User: How can an antibody grip a surface where exposed aromatic and aliphatic side chains lie among charged ones, so that covering the greasy patches risks burying charge? My target is an SRPBCC family protein from Hyphomicrobiales.

Target: MVEEVDAFVEIEGAKALIDWLGFVPSFHDARLIDIELSSNRSGRLRLEAFRMTDKIDEDGYFILDRRVLVTLTLGEIRAVNLDHFTTIGIVGHMQITRTDKRYRVTWDSSYGVEGCITANSLRIDFEPSHPERAVSEVA

Starting Fv: VH: QVQLQQSGGGLVQPGGSMKIFCAASGFTIDDLNMDWVRQSPEKGLEWVAEIFTEFYGYETYYAESVKGRFTITRDDSKSRMSLQMNSLRAEDTGIYYCSGYRGPLVYWGQGTTVTVSS VL: DIQLTQTPLSLPVSLGDQASISCRSSQSVQWGNGFSSLHWYLQKPGQSPKLLIYKASNRASGVPDRFSGSGSGTDFTLKISSVEAEDLGVYFCSQRKKGLTFGGGTKLEIK

Predicted starting complex, target first:
């Protein structure tokens, strides 16, 4: 029996995202845009996230940049557990763990939908989004 | 100096309606998450409602005590936020503050008194 | 809802005293990345609240170093190493992990 361990850095596509962001994301304050599930046991989680820089704007705030759309693509989904399913989820922390054969994506939200999805495969893709639009930390 | 400037408020009978306003001076609110917080001697500081930025789809959230009666809105082009309060109760009496935050910086309005009394 | 309980409700001091105020949450306000969504405010008479400490231990801009915050999870403390007259007022803790809630307040006042 294999214990679950943190698996983010080992996910296909994760290294590119980490290099883009400059750190391993927890997706704190990311917006969960949608959850797609198919009867063929495939699915996607889409999040809009950002990078906080160490630069300060003229008002004393950290400048947020690298606004990015992140897609988690799940294959052979085994379990889905969602709570507080609403029109928006504001992620507080997302953890991705793995056994030898399975991934578990678990997130807790400050507002809206939270839960856990277990699947046999997981891939990360990302694309930059409107990087000049302002983003505010929820807390 | 930047400031949130509040207006509206006053005396209203139970069951009545009132709208209060919050406007930014010296800055824009489009990157601020915005709250209404009220204060009374009986309950201290009590969160009332929140409206998020465009990044979060302008979603709104309400305290259970005001759901269905209060509506928070914002107009970023005018740097203004408002709270429509319907079916007012004596328990809604208090000083209402608007507040906006971005990261570690937090702005508060000066407060406006709402008194619900027959 | 996450309830915040402050103790004491009233804290009489002499100027120059140390002061310590406790805030306890009904459930953890700490995220999995270790950061705690717990903040401290001071409200002076006739004024709106002003942020003193954010994320348990970080002083807001312009806040003197005699103020310090500590704690994690559910148990948090605000300390004032040497109370000055400008420090008198009501102190509130707040959390934003699940909505926004405030503690009941601690009045710091002269003995």
């Amino acid at each position: 029996m294999v214990e679950e361990v943190d698996a983010f850095v080992e996910i296909e596509g994760a290294k590119a995202l980490i290099d883009w962001l400059g750190f391993v994301p927890s997706f704190h304050d990311a917006r969960l845009i949608d959850i797609e599930l198919s009867s063929n046991r495939s699915g996607r989680l889409r999040l809009e996230a950002f990078r906080m820089t160490d630069k300060i704007d003229e008002d004393g705030y950290f400048i947020l940049d690298r606004r990015v759309l992140v897609t988690l693509t799940l294959g052979e989904i085994r379990a889905v557990n969602l709570d507080h399913f609403t029109t928006i989820g504001i992620v507080g922390h997302m953890q991705i763990t793995r056994t030898d054969k399975r991934y578990r994506v678990t997130w807790d939200s400050s507002y809206g939908v939270e839960g856990c999805i277990t699947a046999n495969s997981l891939r990360i893709d990302f694309e930059p989004s409107h990087p000049e639009r302002a983003v505010s930390e929820v807390a | 100096q930047v400031q949130l400037q509040q207006s509206g408020g006053g005396l209203v009978q139970p069951g009545g309606s009132m709208k209060i306003f919050c406007a930014a001076s010296g800055f824009t609110i489009d990157d601020l998450n915005m709250d209404w917080v009220r204060q009374s001697p009986e309950k201290g500081l009590e969160w009332v409602a929140e409206i998020f930025t465009e990044f979060y789809g302008y979603e709104t959230y309400y305290a259970e005590s005001v759901k269905g009666r209060f509506t928070i809105t914002r107009d970023d082009s005018k740097s203004r936020m408002s709270l429509q309060m319907n079916s007012l109760r004596a328990e809604d009496t208090g000083i209402y503050y608007c507040s906006g935050y971005r990261g570690p910086l937090v702005y508060w309005g000066q407060g406006t008194t709402v008194t619900v009394s027959s | 809802d996450i309830q915040l309980t402050q103790t004491p409700l009233s804290l009489p001091v002499s100027l120059g005293d140390q002061a310590s105020i406790s805030c306890r949450s009904s459930q953890s306000v700490q995220w999995g990345n270790g950061f705690s969504s717990l903040h401290w405010y001071l409200q002076k008479p006739g004024q709106s609240p002003k942020l003193l400490i954010y994320k348990a231990s970080n002083r807001a801009s312009g806040v003197p170093d005699r103020f310090s915050g500590s704690g994690s999870g559910t148990d948090f403390t605000l300390k004032i190493s040497s109370v000055e007259a400008e420090d008198l007022g009501v102190y509130f803790c707040s959390q934003r992990k699940k909505g926004l809630t405030f503690g009941g307040g601690t009045k710091l006042e002269i003995k």

Advisor: It needs both nonpolar packing and partners for the polar groups it covers. All structures and binding outcomes here are predictions, with no measurements behind them. H: and L: mark the antibody's heavy and light chains, target residues have no prefix, and numbering is sequential along each chain.

User: The first candidate is H:N33L/H:G103L/L:R96Y. H:Asn33 hydrogen-bonds to the Glu137 backbone, H:Gly103 grazes Glu137, and L:Arg96 rests against Ala139. What happens?

Advisor: Predicted binding is improved, making this the running best, on which candidates build until one beats it. H:Leu33 meets Val138, while L:Tyr96 makes only light contacts. H:Leu103 lies against Phe62, and their backbones hydrogen-bond. H:Pro104 also gains Tyr61 and L:Tyr54 gains Phe62, so engaging this aromatic loop probably helps.

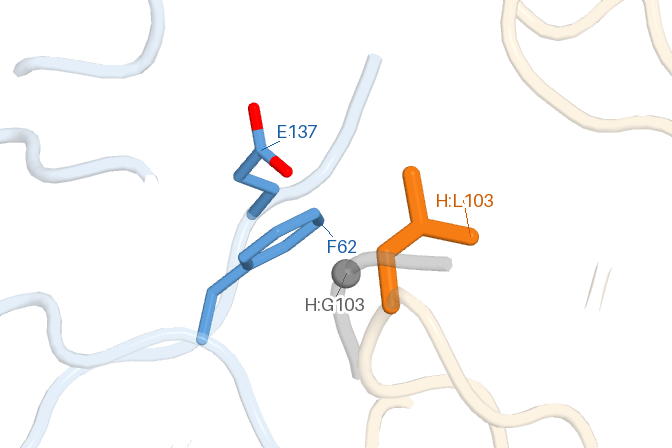
H:G103L beside target Phe62 and Glu137, with the old side chain gray, the new one orange and target residues blue. Dashes in these pictures mark polar contacts in a single prediction; the discussion ignores those that don't recur across predictions.

User: What about H:L33I/H:T53R/H:F55I? H:Leu33 touches Val138 and H:Thr53 brushes Ser136. H:Phe55 sits against Glu48, Phe50, Arg67 and Val135, with a backbone hydrogen bond to Arg31.

Advisor: It scores far below the running best. No reliable complex emerges, though losing the ring's broad contact is a plausible cause.

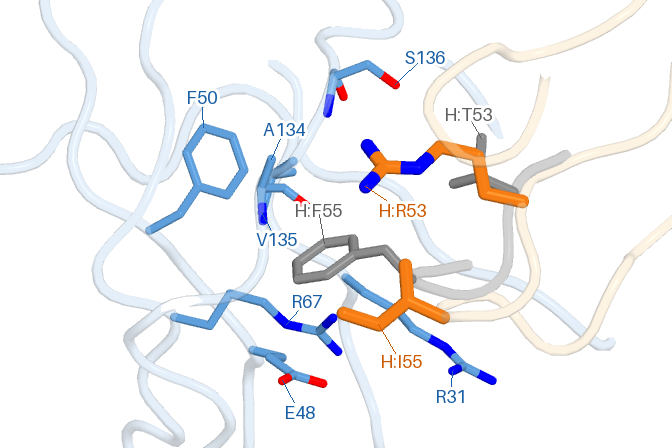
H:F55I and H:T53R overlaid on the earlier pose, near target Arg31, Phe50 and Ser136.

User: And H:G57Q/H:L103W/H:Y107F? H:Gly57 skims Arg31, H:Leu103 holds Phe62, and H:Tyr107 both touches and hydrogen-bonds to Tyr61.

Advisor: Predicted binding is sharply reduced, and the placement is uncertain. Tryptophan may crowd the loop, and phenylalanine lacks tyrosine's hydrogen-bonding hydroxyl.

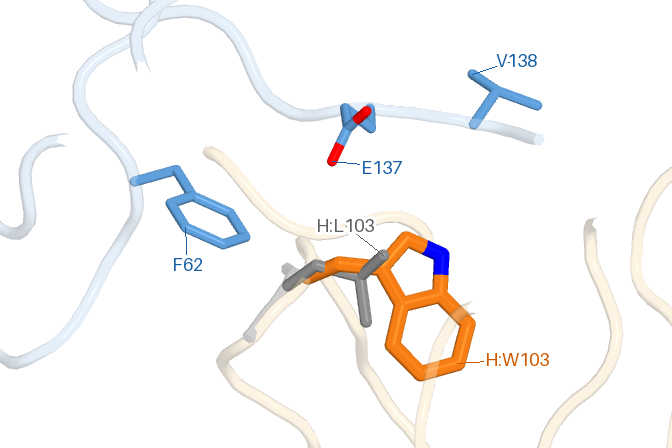
H:L103W overlaid on the earlier pose, near target Phe62, Glu137 and Val138.

User: How does H:D31I/H:F52W/H:L103I fare? H:Asp31 has a salt bridge to Arg133 and a backbone hydrogen bond to Ser136. H:Phe52 contacts Ile88, Ile90 and Tyr111, and H:Leu103 contacts Phe62.

Advisor: The predicted effect is strongly negative. The new contacts cannot be trusted, but isoleucine forms no salt bridge, and tryptophan may be too bulky here.

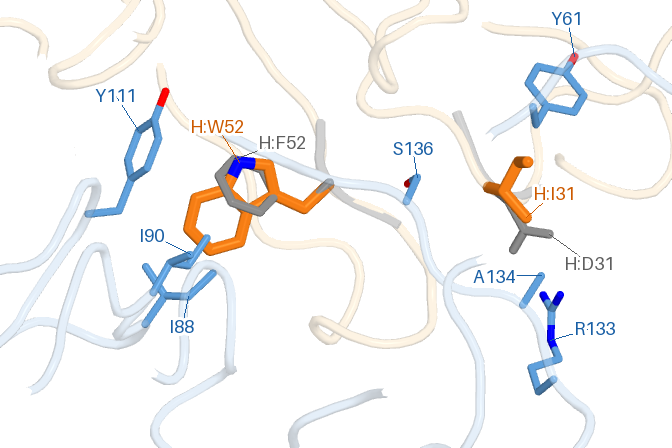
H:F52W and H:D31I overlaid on the earlier pose, near target Ile90, Tyr111 and Arg133.

User: Consider H:F55Q/H:P104Y/L:G99Y. H:Phe55 covers the Phe50 patch, H:Pro104 nestles against Ile56, Tyr61 and Phe62, and L:Gly99 grazes Ser110 and Tyr111.

Advisor: This is predicted to diminish binding greatly, with no dependable pose. Besides removing a ring, it replaces a proline and a glycine that may shape CDR-H3 and CDR-L3.

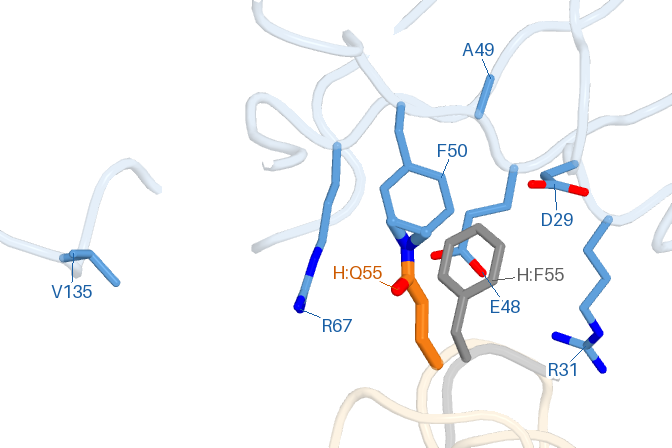
H:F55Q with target Arg31, Glu48, Phe50 and Arg67.

User: What of H:R102S/L:K97A? H:Arg102 lies against Tyr61 and Ser136, while L:Lys97 lightly touches Asp108, Ser110 and Ala139.

Advisor: Predicted binding falls steeply, and the arrangement is unresolved. Serine is probably too short to replace arginine's packing, although the lysine may matter too.

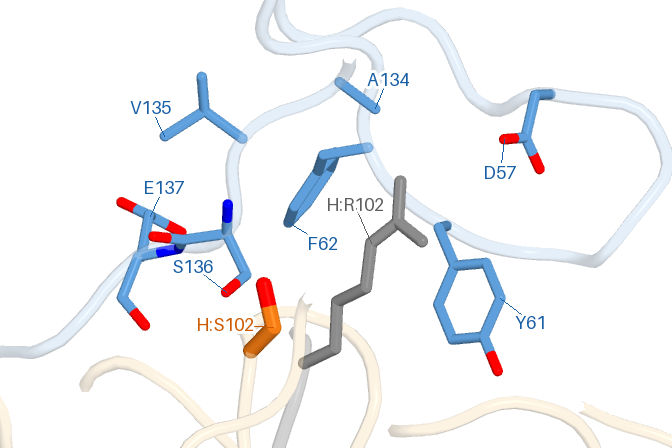
H:R102S overlaid on the earlier pose, near target Tyr61, Phe62 and Ser136.

User: And H:F55M/H:Y56W/H:P104A/H:Y107N? H:Tyr56 hydrogen-bonds to the Asp29 backbone and contacts Arg31, Ile90 and Val138. H:Phe55 covers the Phe50 patch, and H:Pro104 and H:Tyr107 both meet Tyr61.

Advisor: It scores far below the running best, and the antibody shifts. H:Met55 moves to Ile33, H:Trp56 lies on Arg31 and Ile88 through Ile90, and H:Ala104 scarcely reaches Phe62. H:Asn107 bonds to the Asp59 and Gly60 backbones, which apparently cannot compensate for the displaced CDR-H2 packing.

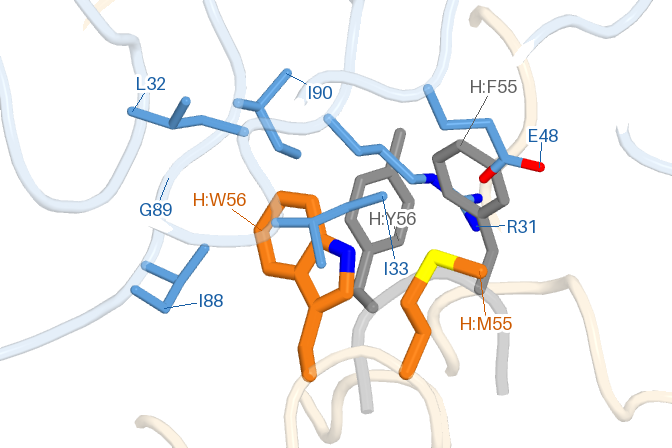
H:Y56W and H:F55M with target Arg31, Ile33, Ile88 and Ile90.

User: What happens with H:L32T/H:F55E/H:P104D? H:Leu32 brushes Tyr61, H:Phe55 touches Glu48 and Phe50, and H:Pro104 sits on the aromatic loop.

Advisor: Predicted binding is greatly reduced, leaving no credible geometry. Carboxylates are costly to strip of water, which may make them poor replacements at these packing positions.

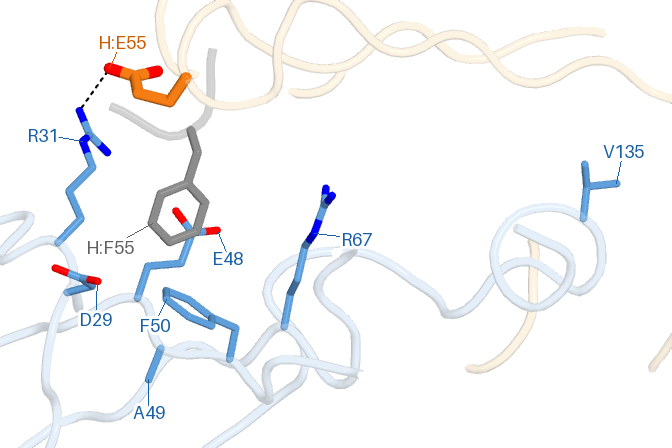
H:F55E with target Arg31, Glu48, Phe50 and Arg67.

User: Take H:D31F/H:F55D/H:Y107K/L:K98T. The heavy-chain residues engage Arg133, the Phe50 patch and Tyr61, respectively. L:Lys98 pairs with Glu114 and hydrogen-bonds to the Ser109 backbone.

Advisor: A large negative effect is predicted, without a trustworthy pose. Removing two salt bridges and two aromatic rings together offers several possible causes.

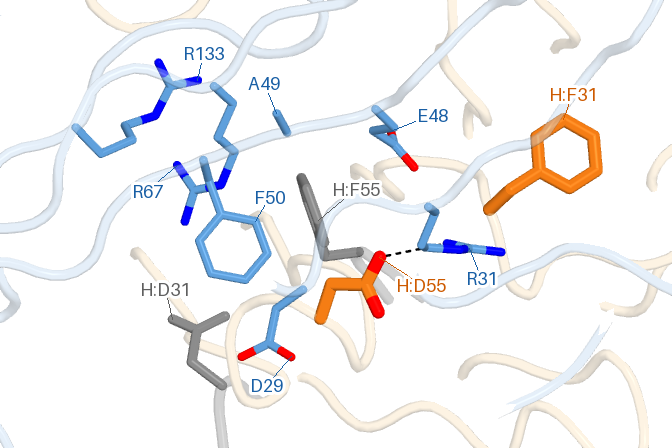
H:F55D and H:D31F with target Arg31, Glu48, Phe50 and Arg133.

User: How about H:D30E/H:D31N/H:L103E/L:L100R? H:Asp30 grazes Arg133, H:Asp31 pairs with it, H:Leu103 holds Phe62, and L:Leu100 skims Tyr111.

Advisor: This is predicted to boost binding and becomes the running best. H:Glu103 keeps both the packing and the backbone bond with Phe62, so these do not require leucine. H:Glu30 has no steady contact, H:Asn31 brushes Ala134, and L:Arg100 only skims Tyr111. H:Arg102 gains Leu64 and a bond to the Phe62 backbone, while H:Leu32 settles against Tyr61. That fuller grip may outweigh losses elsewhere, including the H:Leu33 contact with Val138.

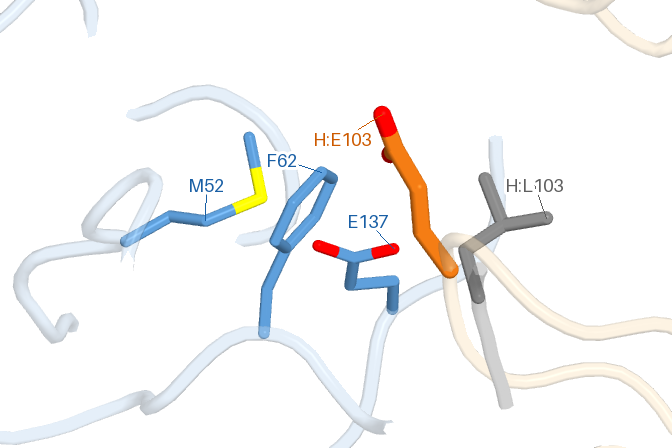
H:L103E with target Met52, Phe62 and Glu137.

User: What does H:N31I/L:R100W do? The old residues just reach Ala134 and Tyr111, respectively.

Advisor: It scores far below the new running best. H:Ile31 now rests on Tyr61, and L:Trp100 stays marginal at Tyr111. These contacts do not explain the drop.

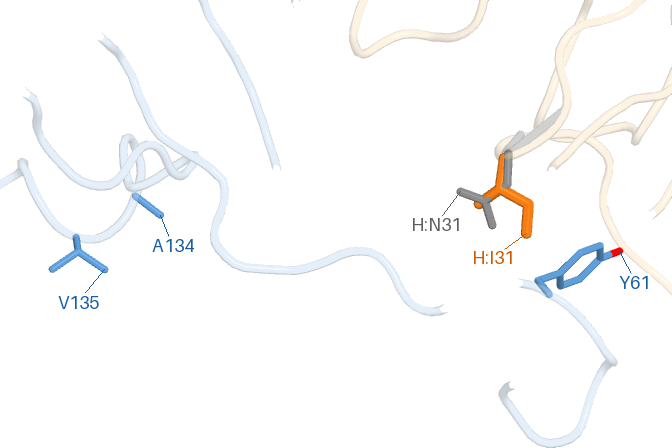
H:N31I with target Tyr61, Ala134 and Val135.

User: And H:F52Y/H:E54D/H:P104L? H:Phe52 contacts Ile90 and Tyr111, H:Glu54 forms a salt bridge with Arg133, and H:Pro104 meets Ile56, Tyr61 and Phe62.

Advisor: Predicted binding is much reduced, and the docking is uncertain. An added hydroxyl, a shorter acid or the loss of proline's rigidity could each disturb the fit.

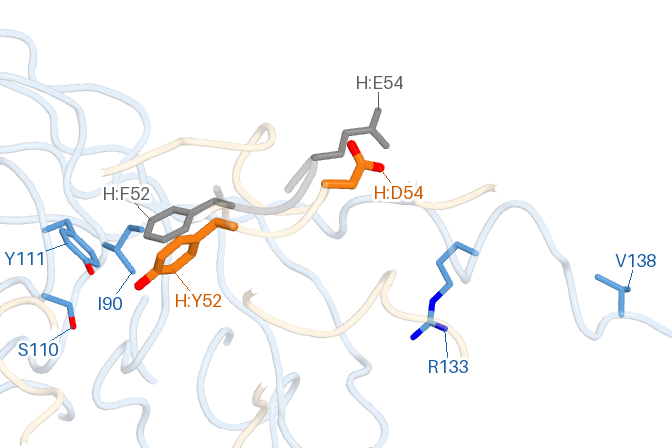
H:F52Y and H:E54D with target Ile90, Tyr111 and Arg133.

User: What about H:F55R/H:Y56H? H:Phe55 lies against Glu48, Phe50 and Arg67. H:Tyr56 touches Arg31 and Ile90 and bonds to the Asp29 backbone.

Advisor: The predicted effect is heavily negative, with no convincing complex. Arginine may be repelled by Arg31 and Arg67, and histidine lacks tyrosine's reach.

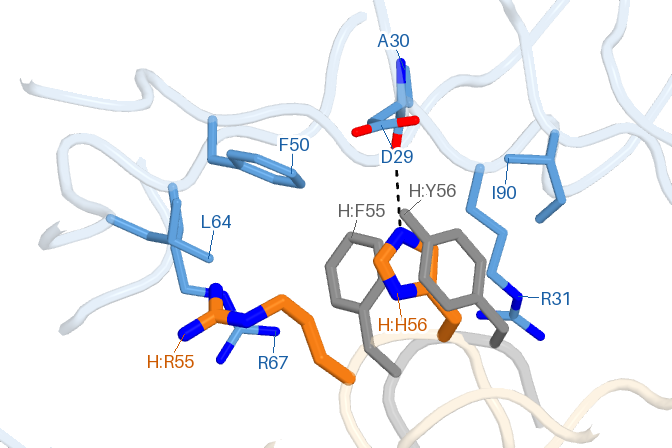
H:F55R and H:Y56H with target Asp29, Arg31, Phe50 and Arg67.

User: Consider H:Y56M/H:L105R. H:Tyr56 has those same contacts, and H:Leu105 rests on Gly60 and Tyr61.

Advisor: This is predicted to diminish binding severely. H:Met56 contacts Asp29, Phe50 and Ile90, with a backbone bond to Arg31, and H:Arg105 bonds to the Asp59 and Gly60 backbones. However, tyrosine's bond to Asp29 disappears and H:Phe55 leaves Glu48, perhaps costing more than the new bonds return.

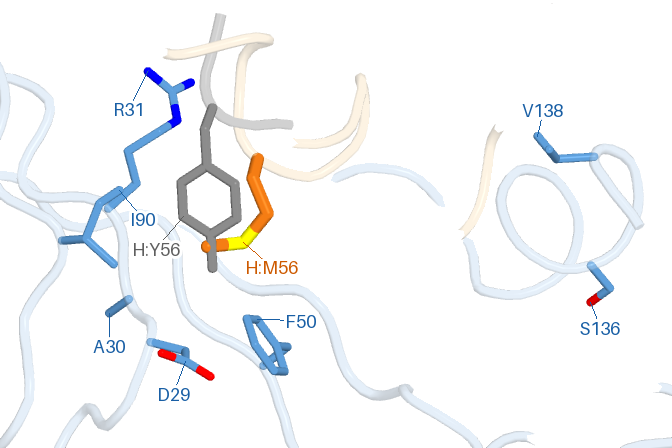
H:Y56M with target Asp29, Arg31, Phe50 and Ile90.

User: How does H:F52M/H:G57Q fare? H:Phe52 contacts Ile90 and Tyr111, and H:Gly57 grazes Arg31.

Advisor: It scores above the running best and replaces it. H:Met52 meets Val138, H:Gln57 and H:Phe55 lie against Arg31, and H:Tyr61 gains Thr87. Flexible methionine may let CDR-H2 settle more closely. H:G57Q also appears in a losing candidate, so it does not guarantee a gain.

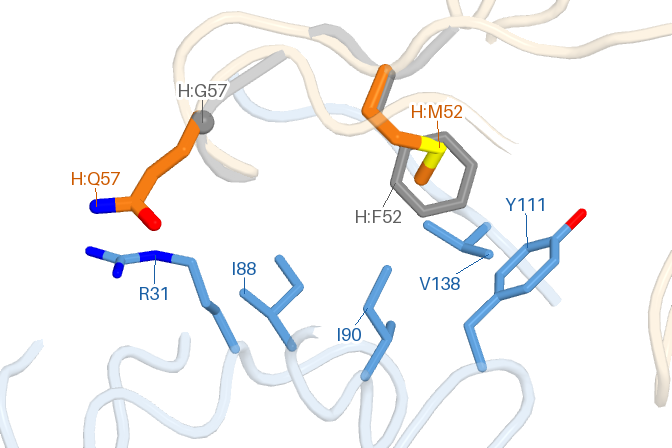
H:F52M and H:G57Q with target Arg31, Ile90, Tyr111 and Val138.

User: Which design is best overall?

Advisor: That one, with predicted binding far above the start. It carries H:D30E/H:D31N/H:N33L/H:F52M/H:G57Q/H:G103E/L:R96Y/L:L100R.

Final Fv: VH: QVQLQQSGGGLVQPGGSMKIFCAASGFTIENLLMDWVRQSPEKGLEWVAEIMTEFYQYETYYAESVKGRFTITRDDSKSRMSLQMNSLRAEDTGIYYCSGYREPLVYWGQGTTVTVSS VL: DIQLTQTPLSLPVSLGDQASISCRSSQSVQWGNGFSSLHWYLQKPGQSPKLLIYKASNRASGVPDRFSGSGSGTDFTLKISSVEAEDLGVYFCSQYKKGRTFGGGTKLEIK

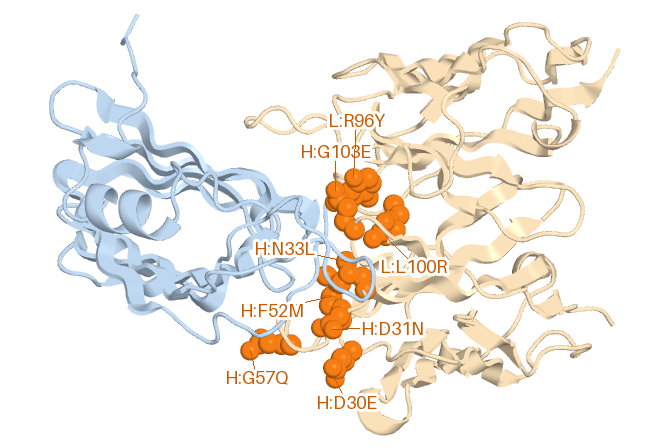
The final complex, with the target pale blue, the antibody pale orange and side chains that differ from the start as orange spheres.

User: What does this target want from a binder?

Advisor: The predictions favor a close grip on Tyr61 and Phe62, using long H:Arg102, rigid H:Pro104, nonpolar H:Leu105, aromatic H:Tyr107 and a backbone bond from leucine or glutamate at H:103. In CDR-H2 they favor aromatic H:Phe55 and H:Tyr56 around Arg31, Phe50 and Ile90, flanked by flexible H:Met52 and H:Gln57. Nonpolar H:Leu33 covers Val138, L:Trp31 spreads over His28, Gly92 and Ser110, and polar anchors join H:Glu50 to Tyr111 and L:Lys98 to Glu114.

They disfavor replacing H:Phe55, H:Tyr56, H:Pro104 or H:Tyr107, enlarging the aromatic side chain at H:52, and making H:31 hydrophobic. Every candidate combines substitutions, so each preference for a single position remains an inference.